A binder to the ribosomal silencing factor RsfS faced a mixed chemical problem: the site combined aromatic and aliphatic side chains, which favor burial, with charged and polar groups, which need water or a partner. The starting design was a helical minibinder of 82 residues.

Target sequence: MKGCKKVLDDTKAIDIVFLDLRDVNSYLDYFLICTGNSILHCKALAREVHKYFLEKGIKERSRTTTNSPWIVLDYNDIIIHIFTKETREFYQLERLWADAKQIELD

Starting binder: SSEEQKAHDEIAIKIIEELLASVNVSEEVKEEAVKKAEKETEKVMKAYLKKYGEKVPPEIRRGLKIVLFVHYLIPFLRKLNQ

A model of the two together, with the target as the first chain:
């Protein structure tokens, strides 16, 4: 989990938020949200995440387009949302789990 | 605005369609996962609006419901691939 944040950070993802949902959601364990500064940047972020999980032998469970201002990546225990800034501000997804435990990522 | 909402709705619809296409099961089975995702979405939205409701505009509520639906659809579709 923390290795994925490092990959995103090294790829210059913006405003990375990592939430532990195990106490507030019966269907999901972990949730990661980050921002790219363009659709191409979001695509690059997704590519690096795929490489990271592939190296660990973890295959994505669902596939959506990476040419989008909203990319969803599903790796079983974690769902990763990559947004452009405008799209992240529109949905404000992290409002739903303001009470969730944020995981310190450094 | 209505134009921003339409643009984001189109993005969300595309994501939902791609998720549903990612599983090789019948339409009836996909509809079950959709219904379960809708049910969980309404449950979470009801709790959220009970806590924050008077300060949440309708267009934000709609956006939150869409994102929640996507969020719950994923685990229910994952179970169908078993």
């Amino acid at each position: 989990m923390k290795g994925c944040k490092k990959v995103l950070d090294d790829t210059k993802a913006i405003d990375i938020v990592f939430l532990d949902l195990r106490d507030v959601n019966s269907y999901l364990d972990y949730f990661l949200i980050c921002t790219g500064n363009s659709i191409l940047h979001c695509k690059a972020l997704a590519r690096e995440v795929h490489k990271y999980f592939l190296e660990k032998g973890i295959k994505e469970r669902s596939r959506t387009t990476t040419n989008s201002p909203w990319i969803v990546l599903d790796y079983n225990d974690i769902i990763i949302h990559i947004f452009t800034k405008e799209t992240r501000e529109f949905y404000q997804l992290e409002r739903l789990w303001a009470d969730a435990k944020q995981i310190e990522l450094d | 605005s209505s134009e921003e909402q339409k643009a984001h709705d189109e993005i969300a619809i595309k994501i939902i369609e791609e998720l549903l296409a990612s599983v090789n099961v019948s339409e009836e089975v996909k509809e079950e996962a959709v219904k379960k995702a809708e049910k969980e979405t309404e449950k979470v939205m009801k709790a959220y609006l009970k806590k924050y409701g008077e300060k949440v505009p309708p267009e934000i509520r709609r956006g939150l419901k869409i994102v929640l639906f996507v969020h719950y659809l994923i685990p229910f579709l994952r179970k169908l691939n078993q």

All structures were modeled, and every verdict on binding was a prediction drawn from them, not a measurement. Each mutant was built on, and compared with, the best design so far, called the parent. Swaps always refer to binder residues.

## Mutant 1: V44F/Y52R

The modeled complex suggested that V44F/Y52R tightened binding. On the binder's second helix, V44 had lacked a steady partner, whereas phenylalanine reached target W97. Y52 had only grazed target A98 and D99, whereas arginine formed a salt bridge with D99. Either swap could have supplied the gain, and both passed into the new parent.

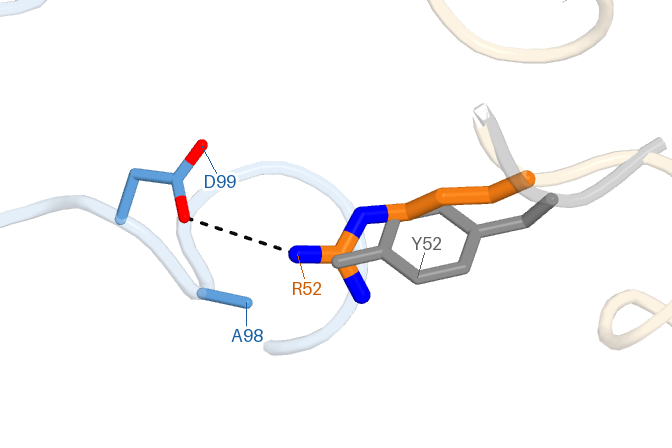
Y52R beside target A98 and D99, with the old side chain in gray, the new one in orange and target residues in blue. Dashes in these pictures mark polar contacts in a single prediction; only those that persist from model to model count as bonds in the text.

## Mutant 2: E4M

Honestly, E4M looked like a wash in the model. Methionine removed a like-charge pairing between the binder's first helix and target E86 while still touching target F90. That repulsion apparently cost little, and the parent kept E4.

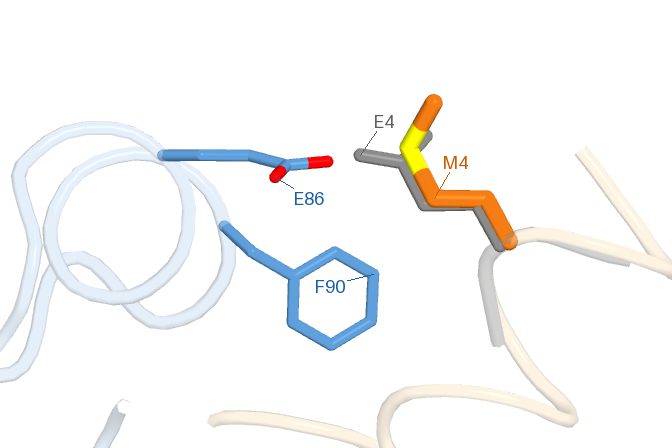
E4M near target E86 and F90.

## Mutant 3: H8T

With H8T, binding was expected to decrease. The first-helix histidine had hydrogen-bonded to target E86 and rested against T87, F90 and Y91. Threonine kept only the F90 contact and a bond from its own backbone to Y91, so it was probably too short for this patch.

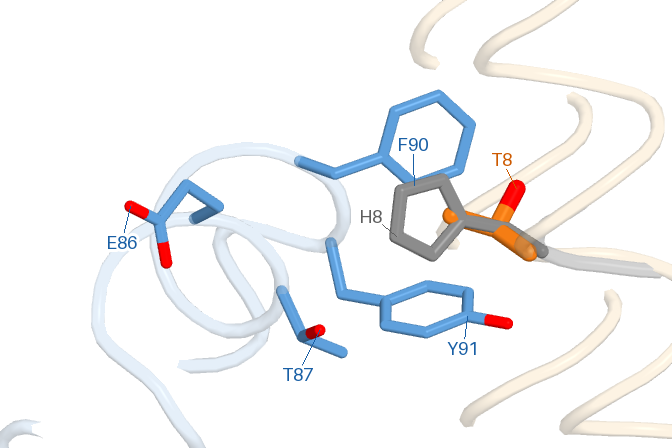
H8T among target E86, T87, F90 and Y91.

## Mutant 4: A12I/L19W

With A12I/L19W introduced, predicted affinity fell sharply. Isoleucine pressed against target W70 and Y91, and tryptophan added target R63 to leucine's contact with T64. Yet binder I11 lost target W70, hinting that the extra bulk disturbed how the first helix sat.

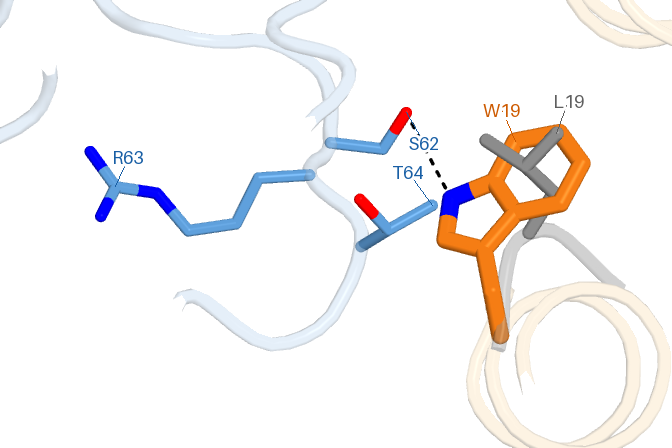
L19W beside target S62, R63 and T64.

## Mutant 5: Y48H/G63A/L68I/R78P

The model suggested that Y48H/G63A/L68I/R78P loosened binding. Binder H48 touched target D99 but gave up tyrosine's hold on R95 and L96. On the third helix, A63 gained target Y91, I68 lost W97, and proline erased R78's salt bridge to target D74 and hydrogen bonds to N76. The lost polar contacts were plausible culprits, though none was tested alone.

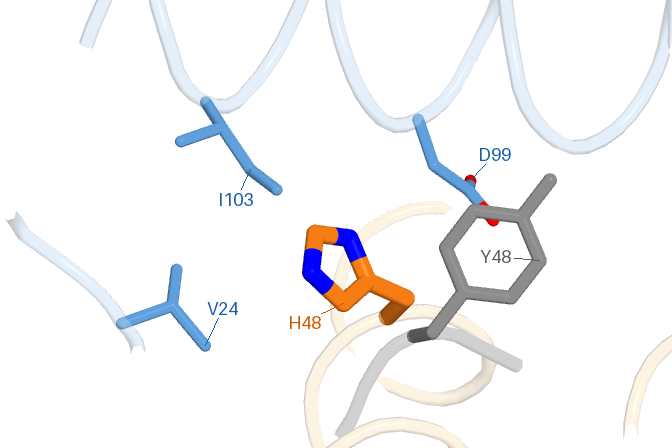
Y48H near target V24, D99 and I103, with the old binder laid onto the new pose.

## Mutant 6: F44I

F44I looked like an even trade in the prediction. Isoleucine leaned on target V24 instead of W97, suggesting that an aromatic ring was not essential here. The parent retained F44.

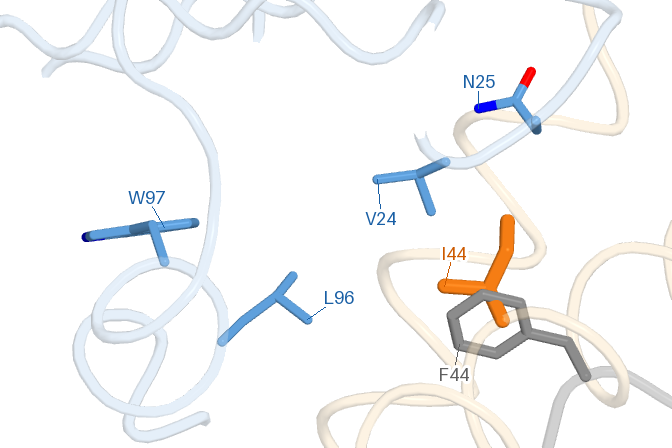
F44I among target V24, N25, L96 and W97.

## Mutant 7: I60L/G63L

Binding was expected to drop with I60L/G63L. On the third helix, L60 largely let go of target R95, while L63 reached target F90 and Y91. Binder Y48 also stopped packing against R95, so a side chain in place of glycine may have crowded this region.

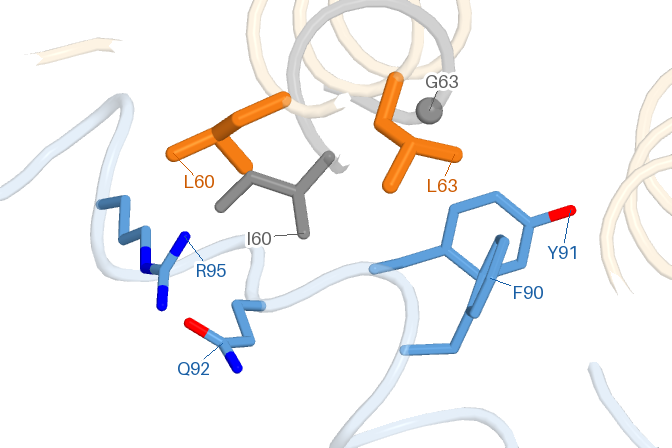
I60L/G63L near target F90, Y91, Q92 and R95.

## Mutant 8: H8R/K14L/F44V/R52W

With H8R/K14L/F44V/R52W in place, computed affinity plunged. Of histidine's partners, R8 kept only target F90. Binder L14 drew back from target T65, V44 lost W97, and W52 could not replace the salt bridge to D99. Losses on two helices probably added up.

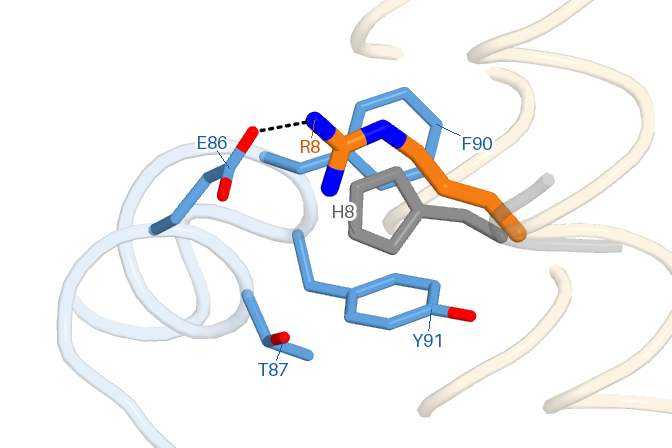
H8R among target E86, T87, F90 and Y91.

## Mutant 9: E4F/Q5L/L64R/V70R

The modeled complex suggested that E4F/Q5L/L64R/V70R greatly weakened binding. Binder F4 and L5 both lay against target F90. R64 hydrogen-bonded to target Q92 and the Y91 backbone but brought positive charge close to R95, while R70 traded target W70 for V72. Placing charges on the third helix's hydrophobic face likely outweighed the new bonds.

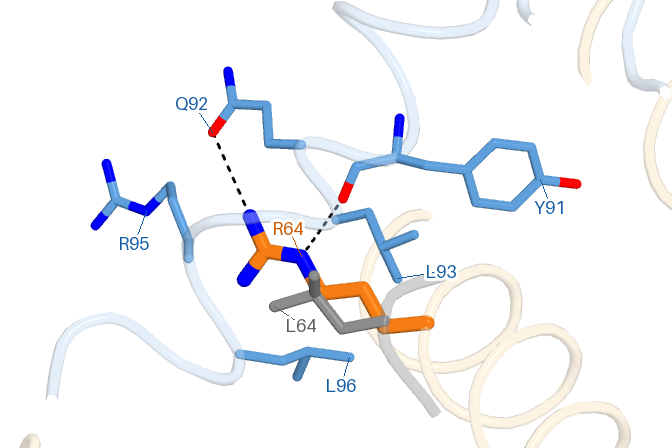
L64R among target Y91, Q92, L93, R95 and L96.

## Mutant 10: V56E/Y72H

V56E/Y72H looked like a step backward in the model. E56, in a binder loop, formed a salt bridge with target R95. Binder H72 kept tyrosine's hydrogen bond to target N25 but lost its packing against N25, Y27 and L28. An exposed ion pair may have been poor compensation for that surface.

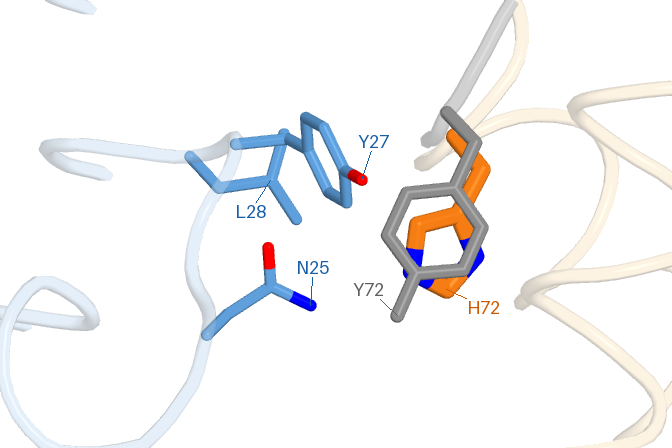
Y72H beside target N25, Y27 and L28.

## Mutant 11: H71P

With H71P, binding was expected to increase. The third-helix histidine had touched target L28, F31, H81 and W97, whereas proline touched only F31 and H81, so these contacts did not explain the gain. Proline usually strains a helix, but here it may have spared the cost of burying a polar ring or adjusted the helix's shape. This mutant became the parent.

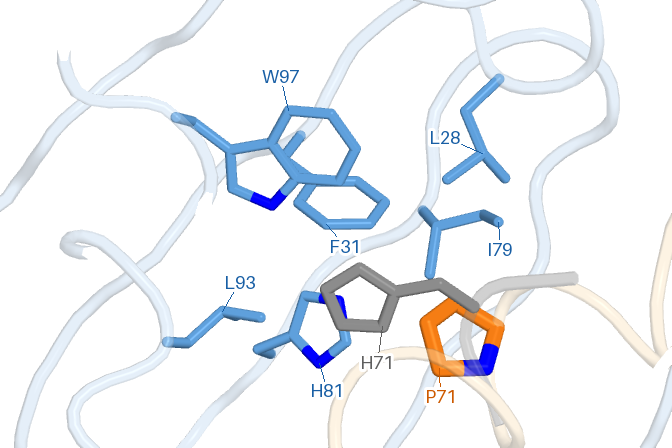
H71P among target L28, F31, I79, H81, L93 and W97.

## Mutant 12: L19M/Y48L

With L19M/Y48L introduced, predicted affinity fell steeply. Binder M19 shifted from target T64 to V72. L48 merely brushed target L96, losing tyrosine's packing and its hydrogen bond to the R95 backbone. As with Y48H, the tyrosine's loss was a likely but unisolated cause.

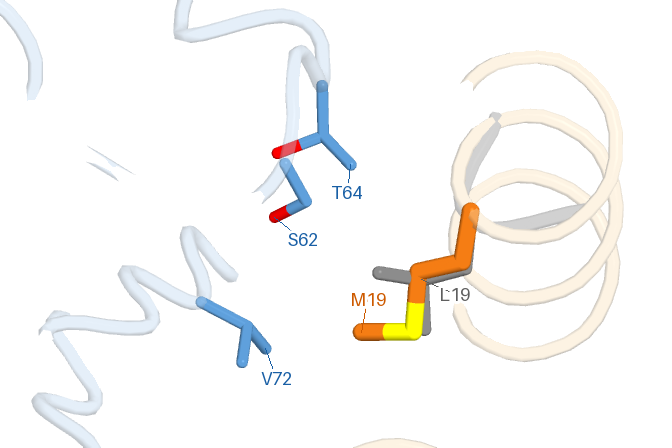
L19M near target S62, T64 and V72.

## Mutant 13: H8L/L68V

The model suggested that H8L/L68V loosened binding. Binder L8 still lay against target T87, F90 and Y91, but its backbone no longer hydrogen-bonded to Y91. Binder V68 touched target L96 instead of W97. Either change could have been responsible.

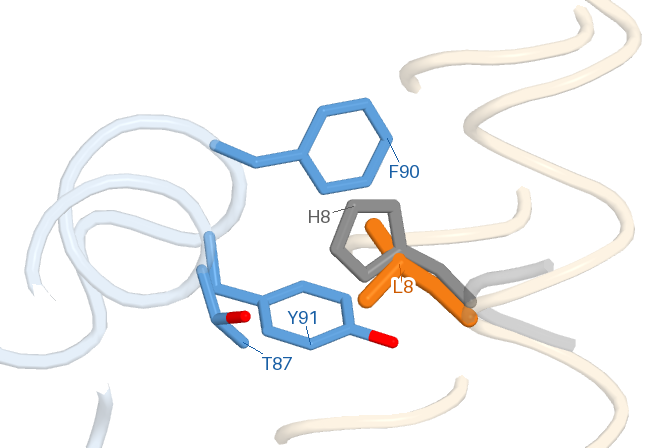
H8L beside target T87, F90 and Y91.

## Mutant 14: I11E/A21G/L68Q/P75M

I11E/A21G/L68Q/P75M looked like an improvement in the prediction. Binder E11 gave up target W70 but kept P69 and hydrogen-bonded to S68, a polar partner that isoleucine could not use. The longer M75 spanned target Y27 as well as L28. Binder Q68 loosened leucine's contact with W97, and position 21 remained without a partner. No swap could be credited alone, and all four entered the parent.

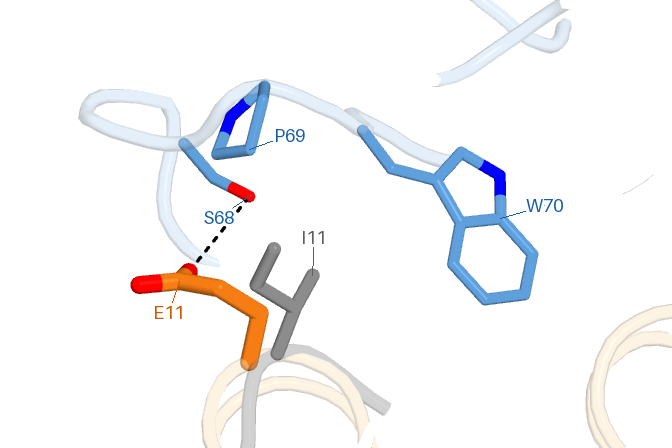
I11E beside target S68, P69 and W70.

## Mutant 15: H8L

With H8L alone, binding was expected to decline. Leucine kept target F90 but lost T87 and the bond from the binder backbone to Y91. Taken with the threonine result, this suggested that histidine's flat, polar ring suited the patch better than a small or purely greasy side chain.

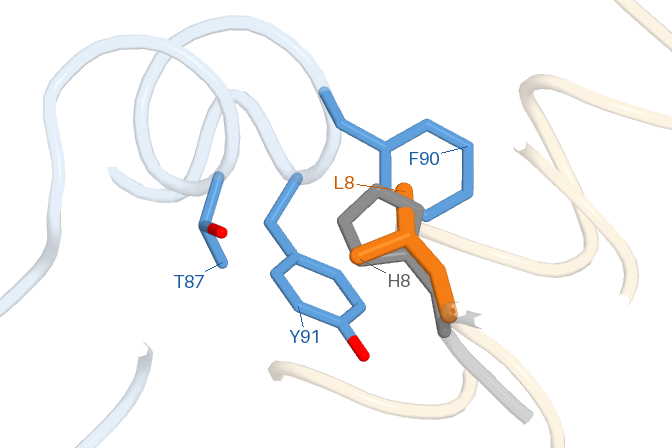
H8L near target T87, F90 and Y91.

## Mutant 16: I60W

With I60W introduced, computed affinity fell. Isoleucine had packed against target R95, but tryptophan only skimmed Q92 and R95. Hydrogen bonds from binder Y48 and K55 to R95 also vanished, so the large ring probably fitted this corner poorly.

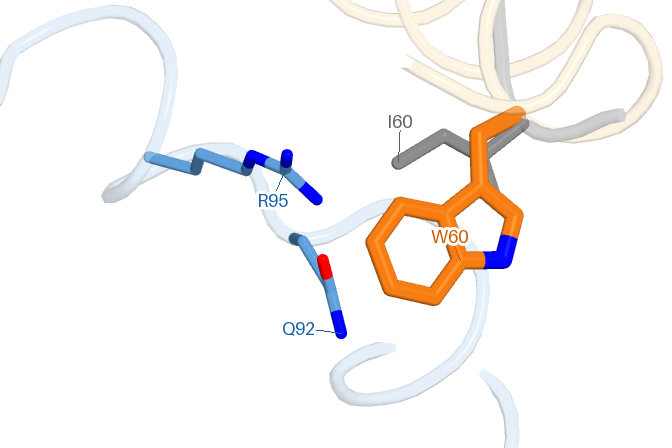
I60W near target Q92 and R95.

## Mutant 17: E4I/A12V/V70T/M75Y

The modeled complex suggested that E4I/A12V/V70T/M75Y loosened binding substantially. Binder I4 kept target F90 and V12 met Y91, while binder H8 lost its backbone bond to Y91. T70 placed a hydroxyl against target W70 and V72, and Y75 held Y27 but lost L28. Crowding at position 12 or burial of the hydroxyl could have contributed.

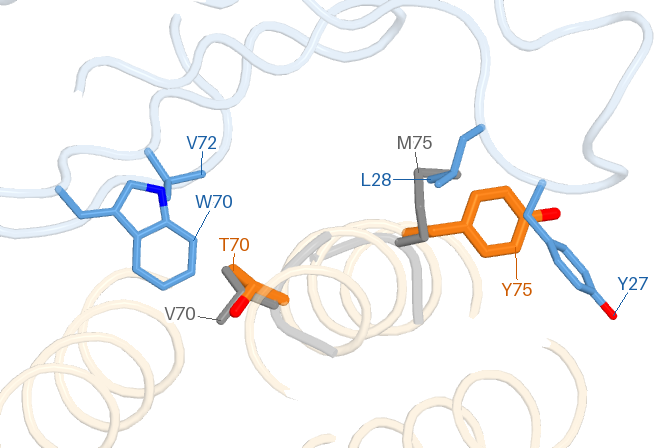
V70T/M75Y near target Y27, L28, W70 and V72.

## What the target wants

The best design was mutant 14, carrying I11E/A21G/V44F/Y52R/L68Q/H71P/P75M. It was predicted to bind far better than the start, with a confidently modeled interface.

Final binder: SSEEQKAHDEEAIKIIEELLGSVNVSEEVKEEAVKKAEKETEKFMKAYLKKRGEKVPPEIRRGLKIVQFVPYLIMFLRKLNQ

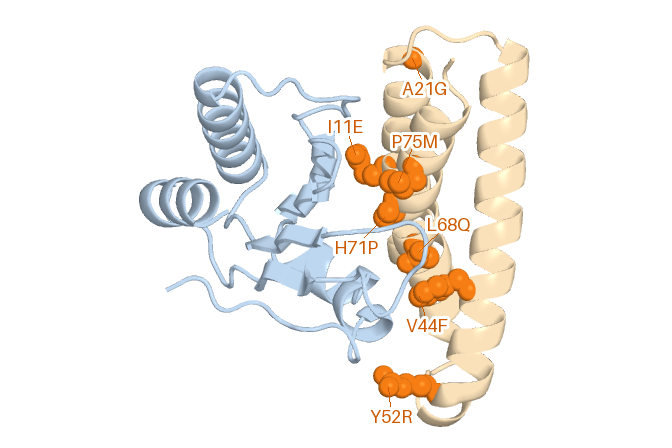
The final complex, with the target in pale blue, the binder in pale orange and side chains that differ from the start as orange spheres.

The predictions favored a hydrophobic center with polar partners around it. On the binder's third helix, L64, V67, V70 and I74 covered target L96, Y91, W70 and I79, while Y72 and M75 lay over Y27 and L28. The clearest single-swap lessons were proline over histidine at binder position 71, histidine at 8 against target T87 and F90, and isoleucine over tryptophan at 60 against R95.

Support from combined swaps was less direct. It favored binder Y48 against target R95 and L96, arginines at 52 and 78 facing target D99 and D74, and glutamate at 11 beside target S68. Binder position 44 accepted phenylalanine or isoleucine, and position 4 glutamate or methionine.

The predictions argued against extra bulk at binder positions 12, 19 and 63, charge at 64, polar side chains at 70 and smaller residues at 48 and 72, although these changes were only tested alongside others. Several mutants gained contacts and still lost predicted affinity, so fit appeared to matter more than added surface.